# Stepwise redesign of a nanobody against mitochondrial glutaredoxin-2

The target was vertebrate mitochondrial glutaredoxin-2, and the starting binder was a nanobody; residues are numbered sequentially along each chain.

Target sequence: MGNALWTRPPDTAEGEYVRDTVASNCVVIFSKTACPYCTMAKRAFDEIGARYLAVELDRRADGRALQQALALATGARTVPQVFVNGRCIGGGTETQRLSQQGRLAALVAKCRLPDAGTANAEAAGAER

Starting nanobody sequence: QVQLQESGGGLVQAGGSLRLSCAASGSFFSFDPMGWYRQAPGKEREFVAGIGPLGGTNYADSVKGRFTISRDNDTVYLQMNSLKPEDTAVYYCAAWEKVFSFREEDAAYWGQGTQVTVSS

Co-folded model of the target and the binder:
Amino acid sequence: MGNALWTRPPDTAEGEYVRDTVASNCVVIFSKTACPYCTMAKRAFDEIGARYLAVELDRRADGRALQQALALATGARTVPQVFVNGRCIGGGTETQRLSQQGRLAALVAKCRLPDAGTANAEAAGAER
Amino acid sequence: QVQLQESGGGLVQAGGSLRLSCAASGSFFSFDPMGWYRQAPGKEREFVAGIGPLGGTNYADSVKGRFTISRDNDTVYLQMNSLKPEDTAVYYCAAWEKVFSFREEDAAYWGQGTQVTVSS
């Protein structure tokens, strides 16, 4: 066995979901519905007219497993965790800062992934 | 594109300490994961430590408890304590464009390397 490091990306269904979701949608917010910092992140995208996919961890049966998969991948157990064009840009505060700097709109404009607005509504609705 | 510049290598006695730095410049997005690999003469390059976009860390078993990775914006640091002769290697800084891997083959950018030599 040579020297190979895996980050701890899970080889579970939850890890695959996280990887696939982030790779397939321009803006993904792993979120909880009553979280003020999650609202902050969502507002930042609303203000620039960008659609996002919100994965509401508190509305899913697998929410804790997904949160664990995220923590292994990013090192944080907190929400929100925000991804743009397949890359983590941080949480609510970091997203707001990028918006205030005008950089959030620029990141979204470079997306080569589908706009997640319609998918977000369907995914969130299915959990309710 | 992205340029990675290591510094802080050198010669140190066993049991000593060194602190490596790696500054990223160019079009680097400061949220990308960064980390360190090392290569001793005649051996394959091996992972040492990595730090993710939200501050999560990962360490090779051989360095846990002795090495600490940290990050300040576009600069990553590796504090190396209790150094052993087997830590002698060229240490390479690496950066990834994907948050879910520190694998050697997935690294998008590499530094030129800095020599660390631990004498007995």

All structures and all effects on binding were computed, and none was measured.

## 1. F28D

The first mutant carried the single CDR1 mutation F28D. It was predicted to bind more weakly than the parent sequence, here the starting nanobody, so F28 was kept. F28 had made no steady contact with the target, and D28 could not be placed reliably in the model. The contacts therefore do not explain the predicted loss.

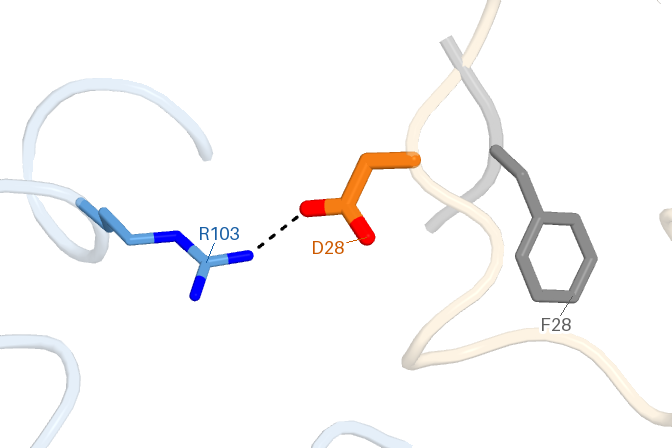
Close-up of F28D, with the old side chain in gray, the new one in orange and the target's R103 in blue. Throughout, dashed lines are the polar contacts of just the one model drawn; the description keeps to bonds found in a majority of the models.

## 2. F29N/G56L/N58R

This mutant combined F29N in CDR1 with G56L and N58R in CDR2. It was predicted to bind more weakly than the parent sequence, and none of the three mutations was retained. In the parent, F29 packed against the target's R87, I89 and L107, whereas G56 and N58 made only marginal contacts, with T74/G75 and W6 respectively. None of the new side chains had a dependable modelled position. Replacing the aromatic F29 with a small polar residue probably sacrificed hydrophobic contact, but the three effects cannot be separated.

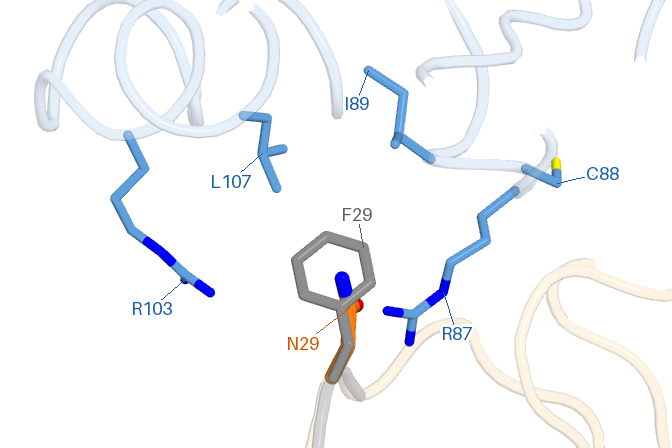
Close-up of F29N, laid onto the earlier design's pose, with the target's R87, C88, I89, R103 and L107.

## 3. F29S/D32N/N58K

Two CDR1 mutations, F29S and D32N, were joined here by N58K in CDR2. The mutant was again predicted to bind more weakly, and the parent sequence stayed unchanged. Besides the packing of F29, the parent had a salt bridge between D32 and the target's R87. Asparagine is uncharged and cannot form that salt bridge, which may have contributed to the loss. All three replacements were modelled without a reliable position, so no single one can be held responsible.

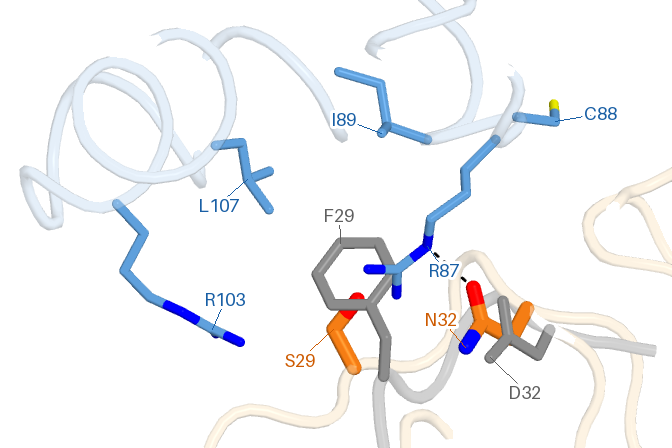
Close-up of F29S and D32N, with the target's R87, C88, I89, R103 and L107.

## 4. F102Y

A single CDR3 mutation, F102Y, was made next. Relative to the parent sequence, this mutant was predicted to bind more tightly, and Y102 was carried forward. F102 had packed against the target's T7. Y102 packed against L5 and W6 instead, and its side chain formed a hydrogen bond to the backbone of A73. In CDR2, L54 also gained a backbone-to-backbone hydrogen bond with T74. The likely benefit of tyrosine is that it keeps the aromatic ring while adding a polar hydroxyl group.

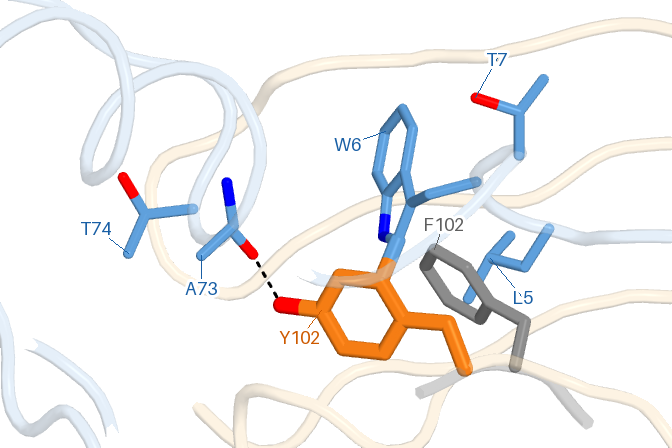
Close-up of F102Y, with the target's L5, W6, T7, A73 and T74.

## 5. D32W/I51K

D32W in CDR1 was paired with I51K in CDR2. The mutant was predicted to bind much more weakly than the parent sequence, and both mutations were dropped. D32 had held its salt bridge with the target's R87, while I51 had only grazed W6. Neither new side chain was positioned reliably. Tryptophan has no negative charge with which to pair with R87, a plausible part of the penalty, although the contribution of I51K remains unknown.

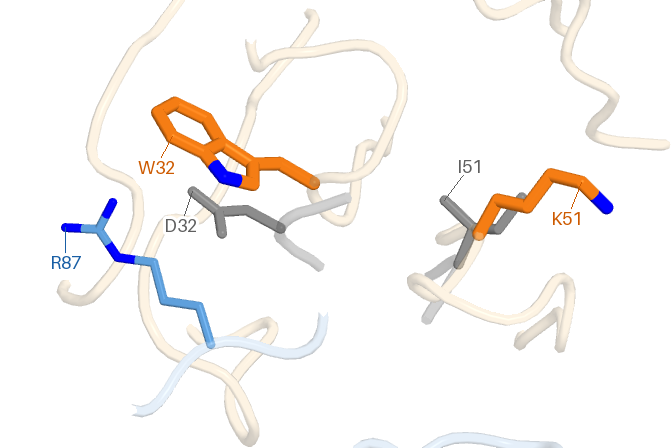
Close-up of D32W and I51K, with the target's R87.

## 6. G55N

The only change in this mutant was G55N, in CDR2. Its predicted binding was about the same as that of the parent sequence, which was left as it was. G55 had made a marginal contact with the target's T74, and N55 made no steady contact at all. The neighbouring L54 lost both its packing against T74 and its backbone-to-backbone hydrogen bond with that residue. Those losses might have been expected to carry a cost, so the contacts do not account for the unchanged prediction.

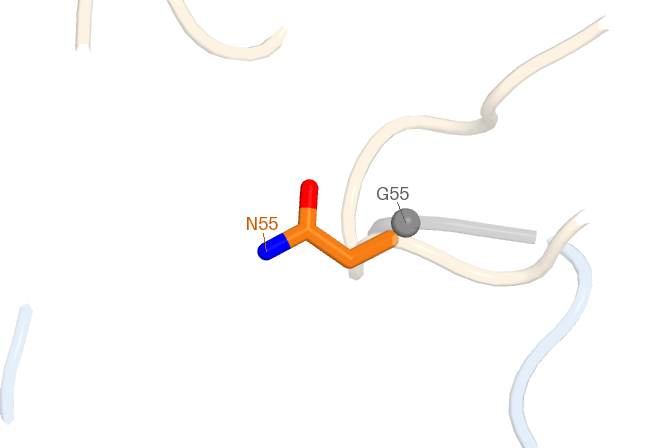
Close-up of G55N, where no target residue is close enough to be drawn.

## 7. F28D/S30Y/G52A

F28D was tried again, now with S30Y in CDR1 and G52A in CDR2. This mutant was predicted to bind much more tightly than the parent sequence, and all three mutations were carried forward. D28 formed a salt bridge with the target's K110. Y30 packed against R87, I89 and L107, where S30 had made no steady contact, and A52 packed against W6 and T74, which G52 had only brushed.

Elsewhere in the binder, F29 packed against L98, F31 gained a backbone-to-backbone hydrogen bond with C88, and E97 formed a salt bridge with R87. New charge pairing and aromatic packing probably both helped, but their shares cannot be assigned. F28D alone had not produced this result.

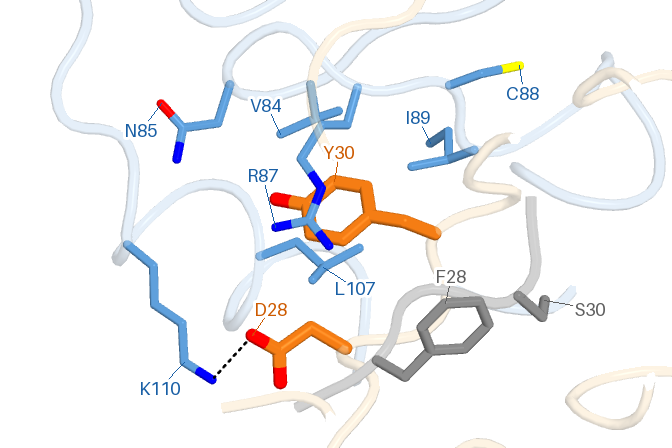
Close-up of S30Y and F28D, with the old binder laid onto the new pose and the target's V84, N85, R87, C88, I89, L107 and K110.

## 8. F29H/V99I

This mutant paired F29H in CDR1 with V99I in CDR3. It was predicted to bind more tightly than the parent sequence, and H29 and I99 were both retained. H29 kept the packing of F29 against the target's L98 and R103 and added a side-chain hydrogen bond to R103. I99 kept the contacts of V99 with A73 and F83 and also reached V22, although F100 no longer packed against V22. The larger aliphatic side chain and the polar histidine may each have helped; the pair was not separated.

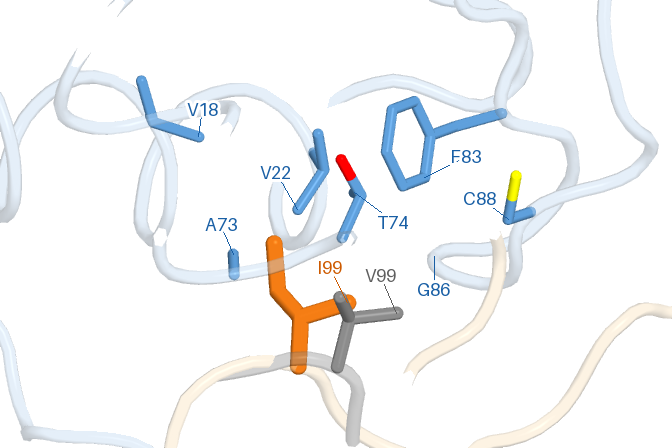
Close-up of V99I, with the target's V18, V22, A73, T74, F83, G86 and C88.

## 9. Y30G/F100L

Y30G in CDR1 and F100L in CDR3 were introduced together. The mutant was predicted to bind more weakly than the parent sequence, so Y30 and F100 were kept. G30 lost the packing of Y30 against the target's R87, I89 and L107. L100 retained contact with R19 but not with P10, V18 or A73.

The rest of CDR1 shifted its contacts too. H29 exchanged its packing against L98 and R103 for contacts with C88 and I89, D28 gained a backbone hydrogen bond to R103, and F31 lost its backbone hydrogen bond with C88. Loss of aromatic surface at both mutated positions is the simplest explanation.

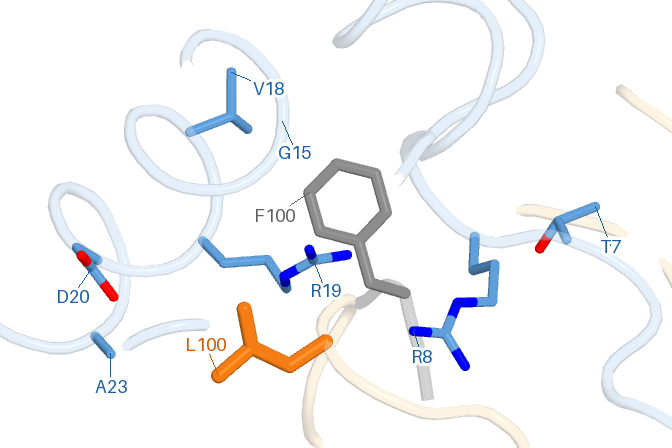
Close-up of F100L, with the target's T7, R8, G15, V18, R19, D20 and A23.

## 10. Y30S

Y30S restored the serine of the starting nanobody at this one position. The mutant was predicted to bind more weakly than the parent sequence, and the mutation was rejected. S30 made no steady contact with the target, so the packing against R87, I89 and L107 disappeared. H29 also lost its packing against L98 and R103, and F31 its backbone hydrogen bond with C88. Because the mutation stood alone, the predicted loss can be assigned to it, probably because serine is too small to replace the tyrosine ring.

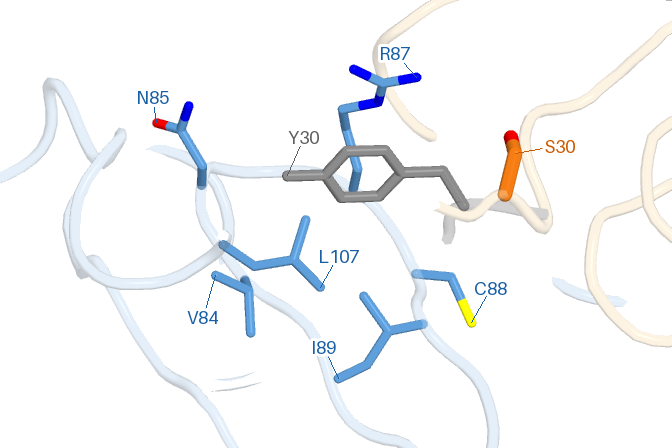
Close-up of Y30S, with the target's V84, N85, R87, C88, I89 and L107.

## 11. Y30M/P33T/Y102A

Y30M and P33T in CDR1 were combined with Y102A in CDR3. This mutant was predicted to bind much more weakly, and the parent sequence was retained. M30 made only a slight contact with the target's R103, in place of the packing of Y30. T33 still packed against W6, as P33 had. A102 also kept contact with W6 but lost T7 and both hydrogen bonds of Y102: one from its backbone to W6, the other from its side chain to the backbone of A73. The absence of two aromatic side chains probably mattered, though the mutations were not tested apart.

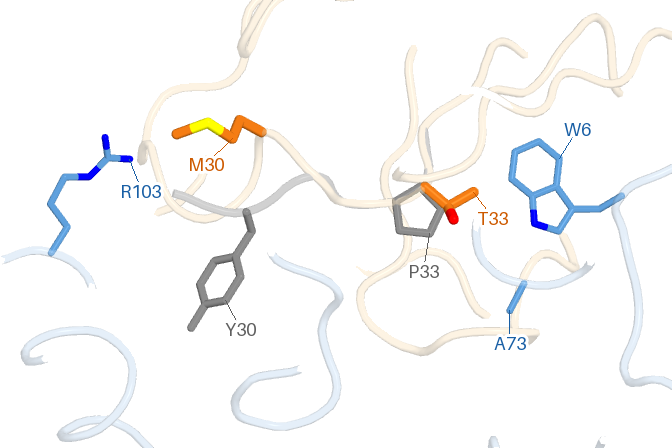
Close-up of Y30M and P33T, with the old binder laid onto the new pose and the target's W6, A73 and R103.

## 12. P53A

A single CDR2 mutation, P53A, was examined. It was predicted to weaken binding greatly relative to the parent sequence, and P53 was kept. P53 had packed against the target's T74 and C88; A53 packed against C88 and I89. F31 lost its packing against G90 and E94, and N58 lost a side-chain hydrogen bond to the backbone of W6. Alanine offers less nonpolar surface than proline, but these modest changes do not fully explain so large a predicted effect.

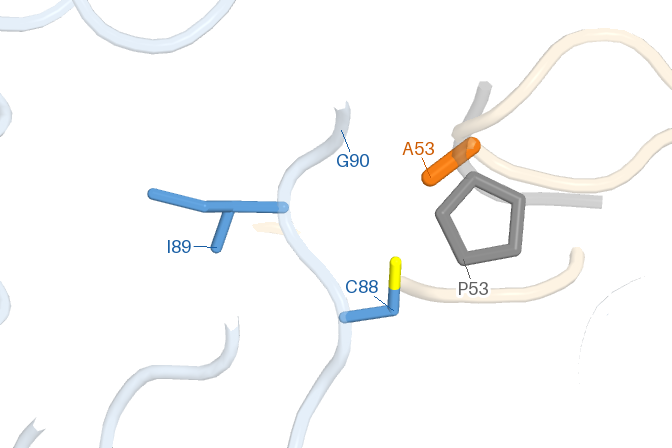
Close-up of P53A, with the old binder laid onto the new pose and the target's C88, I89 and G90.

## 13. F31I/G50L

F31I in CDR1 was combined with G50L, in CDR2. The mutant was predicted to bind more tightly than the parent sequence, and both mutations were carried forward. I31 kept the backbone hydrogen bond with the target's C88 and the packing against I89, but gave up G90 and E94. L50 packed against W6, which G50 had barely met. F47 lost its packing against W6, and N58 its hydrogen bond to the W6 backbone. The added hydrophobic contact of L50 may have outweighed these losses, but neither mutation was tested alone.

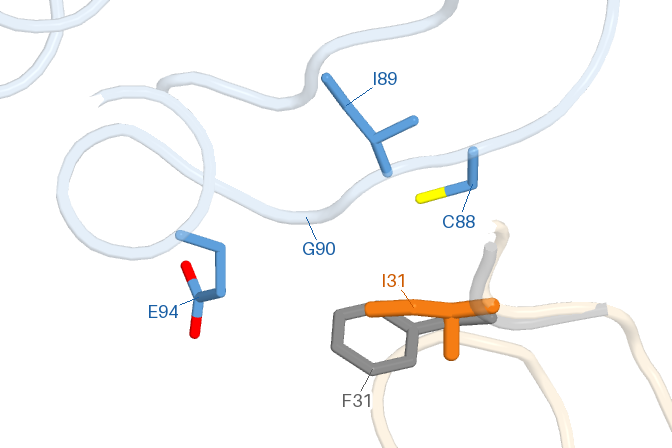
Close-up of F31I, with the target's C88, I89, G90 and E94.

## 14. Y30W/L54S/Y59H

Y30W in CDR1 was introduced with L54S and Y59H, both in CDR2. The mutant was predicted to bind much more weakly than the parent sequence, and none of the mutations was kept. Y30 had packed against the target's V84, R87, I89 and L107. L54 had packed against T74, A76, Q81 and C88, with a backbone-to-backbone hydrogen bond to T74. Y59 had made no steady contact. No replacement had a trustworthy modelled position. Serine is smaller and more polar than leucine, a possible cause, but the effects remain entangled.

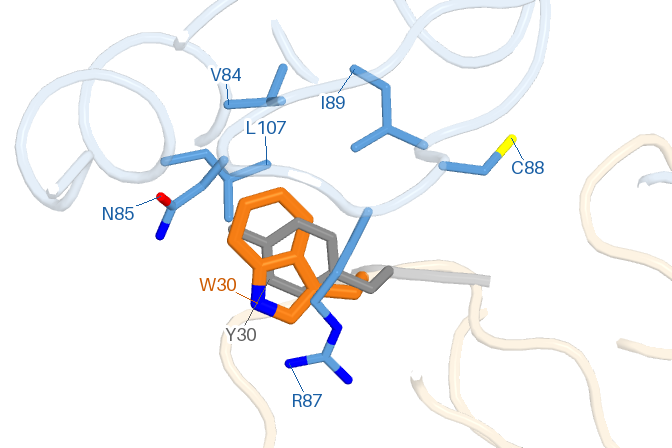
Close-up of Y30W, with the target's V84, N85, R87, C88, I89 and L107.

## 15. Y30I/P53G

Y30I in CDR1 and P53G in CDR2 were tested together. The mutant was predicted to bind much more weakly than the parent sequence, which again remained in place. I30 packed only against the target's R87, losing V84, I89 and L107. G53 scarcely met T74 and lost C88, while F100 gained packing against P9. Both positions probably lost useful nonpolar surface, in proportions that cannot be determined.

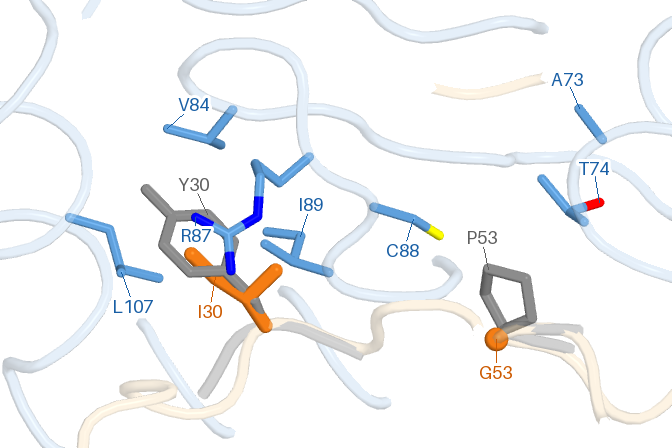
Close-up of Y30I and P53G, with the target's A73, T74, V84, R87, C88, I89 and L107.

## 16. L54T

L54T changed one CDR2 residue. The mutant was predicted to bind much more weakly than the parent sequence, and L54 was retained. L54 had packed against the target's T74, A76, Q81 and C88 and shared a backbone-to-backbone hydrogen bond with T74, whereas T54 had no reliable modelled position. Threonine is smaller and more polar than leucine, which probably suits this largely hydrophobic contact less well.

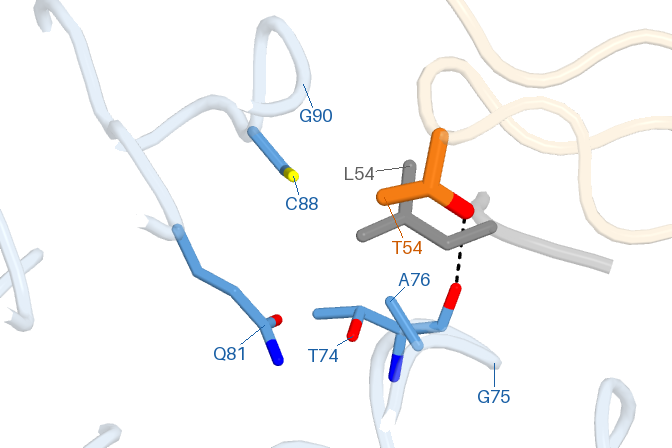
Close-up of L54T, with the target's T74, G75, A76, Q81, C88 and G90.

## Final design

The best design overall was the mutant from section 13. It differed from the starting nanobody by F28D/F29H/S30Y/F31I/G50L/G52A/V99I/F102Y and was predicted to bind much more tightly.

Final nanobody sequence: QVQLQESGGGLVQAGGSLRLSCAASGSDHYIDPMGWYRQAPGKEREFVALIAPLGGTNYADSVKGRFTISRDNDTVYLQMNSLKPEDTAVYYCAAWEKIFSYREEDAAYWGQGTQVTVSS

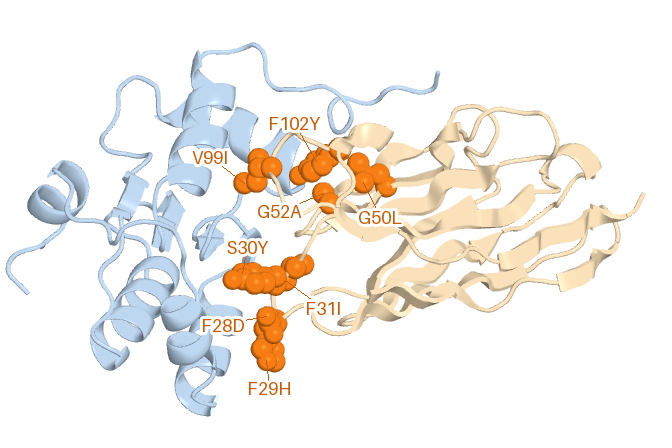
The whole final complex, with the target in pale blue, the binder in pale orange and the side chains that differ from the start as orange spheres.

## What this target wants from a binder

The predictions favored an aromatic residue at binder position 30, specifically tyrosine, set against the target's V84, R87, I89 and L107. Serine alone was predicted to be worse there, and glycine, methionine, tryptophan and isoleucine all appeared only in combinations that were predicted to bind more weakly. Position 54 favored leucine, which met T74, A76, Q81 and C88; the smaller, polar threonine was strongly disfavored. Proline was preferred at position 53, where even alanine carried a large predicted cost.

In CDR3, tyrosine at position 102 was predicted to improve on phenylalanine, joining aromatic packing near W6 to a hydrogen bond with the A73 backbone. Isoleucine at position 99 and phenylalanine at position 100 filled the hydrophobic surface around V22, A73 and F83, and around V18, L72 and A73, although neither preference was isolated.

Charge probably mattered around this core. D32 and E97 both paired with the target's R87. Replacements of D32 occurred only in combinations with poorer predictions, and E97 was never varied, so retaining both is a cautious choice. D28 paired with K110 in the final design, yet F28D alone was unfavorable in the starting nanobody, which suggests that its value depends on its surroundings. H29, I31, L50 and A52 also belonged to combinations that the predictions favored, without separate proof of their worth.

The predictions therefore advise against trimming Y30, P53 or L54, and against removing the negative charge at position 32 without testing that change alone. Lysine or arginine at position 58 and lysine at position 51 appeared only in combinations that were predicted to do worse, so they remain doubtful rather than excluded.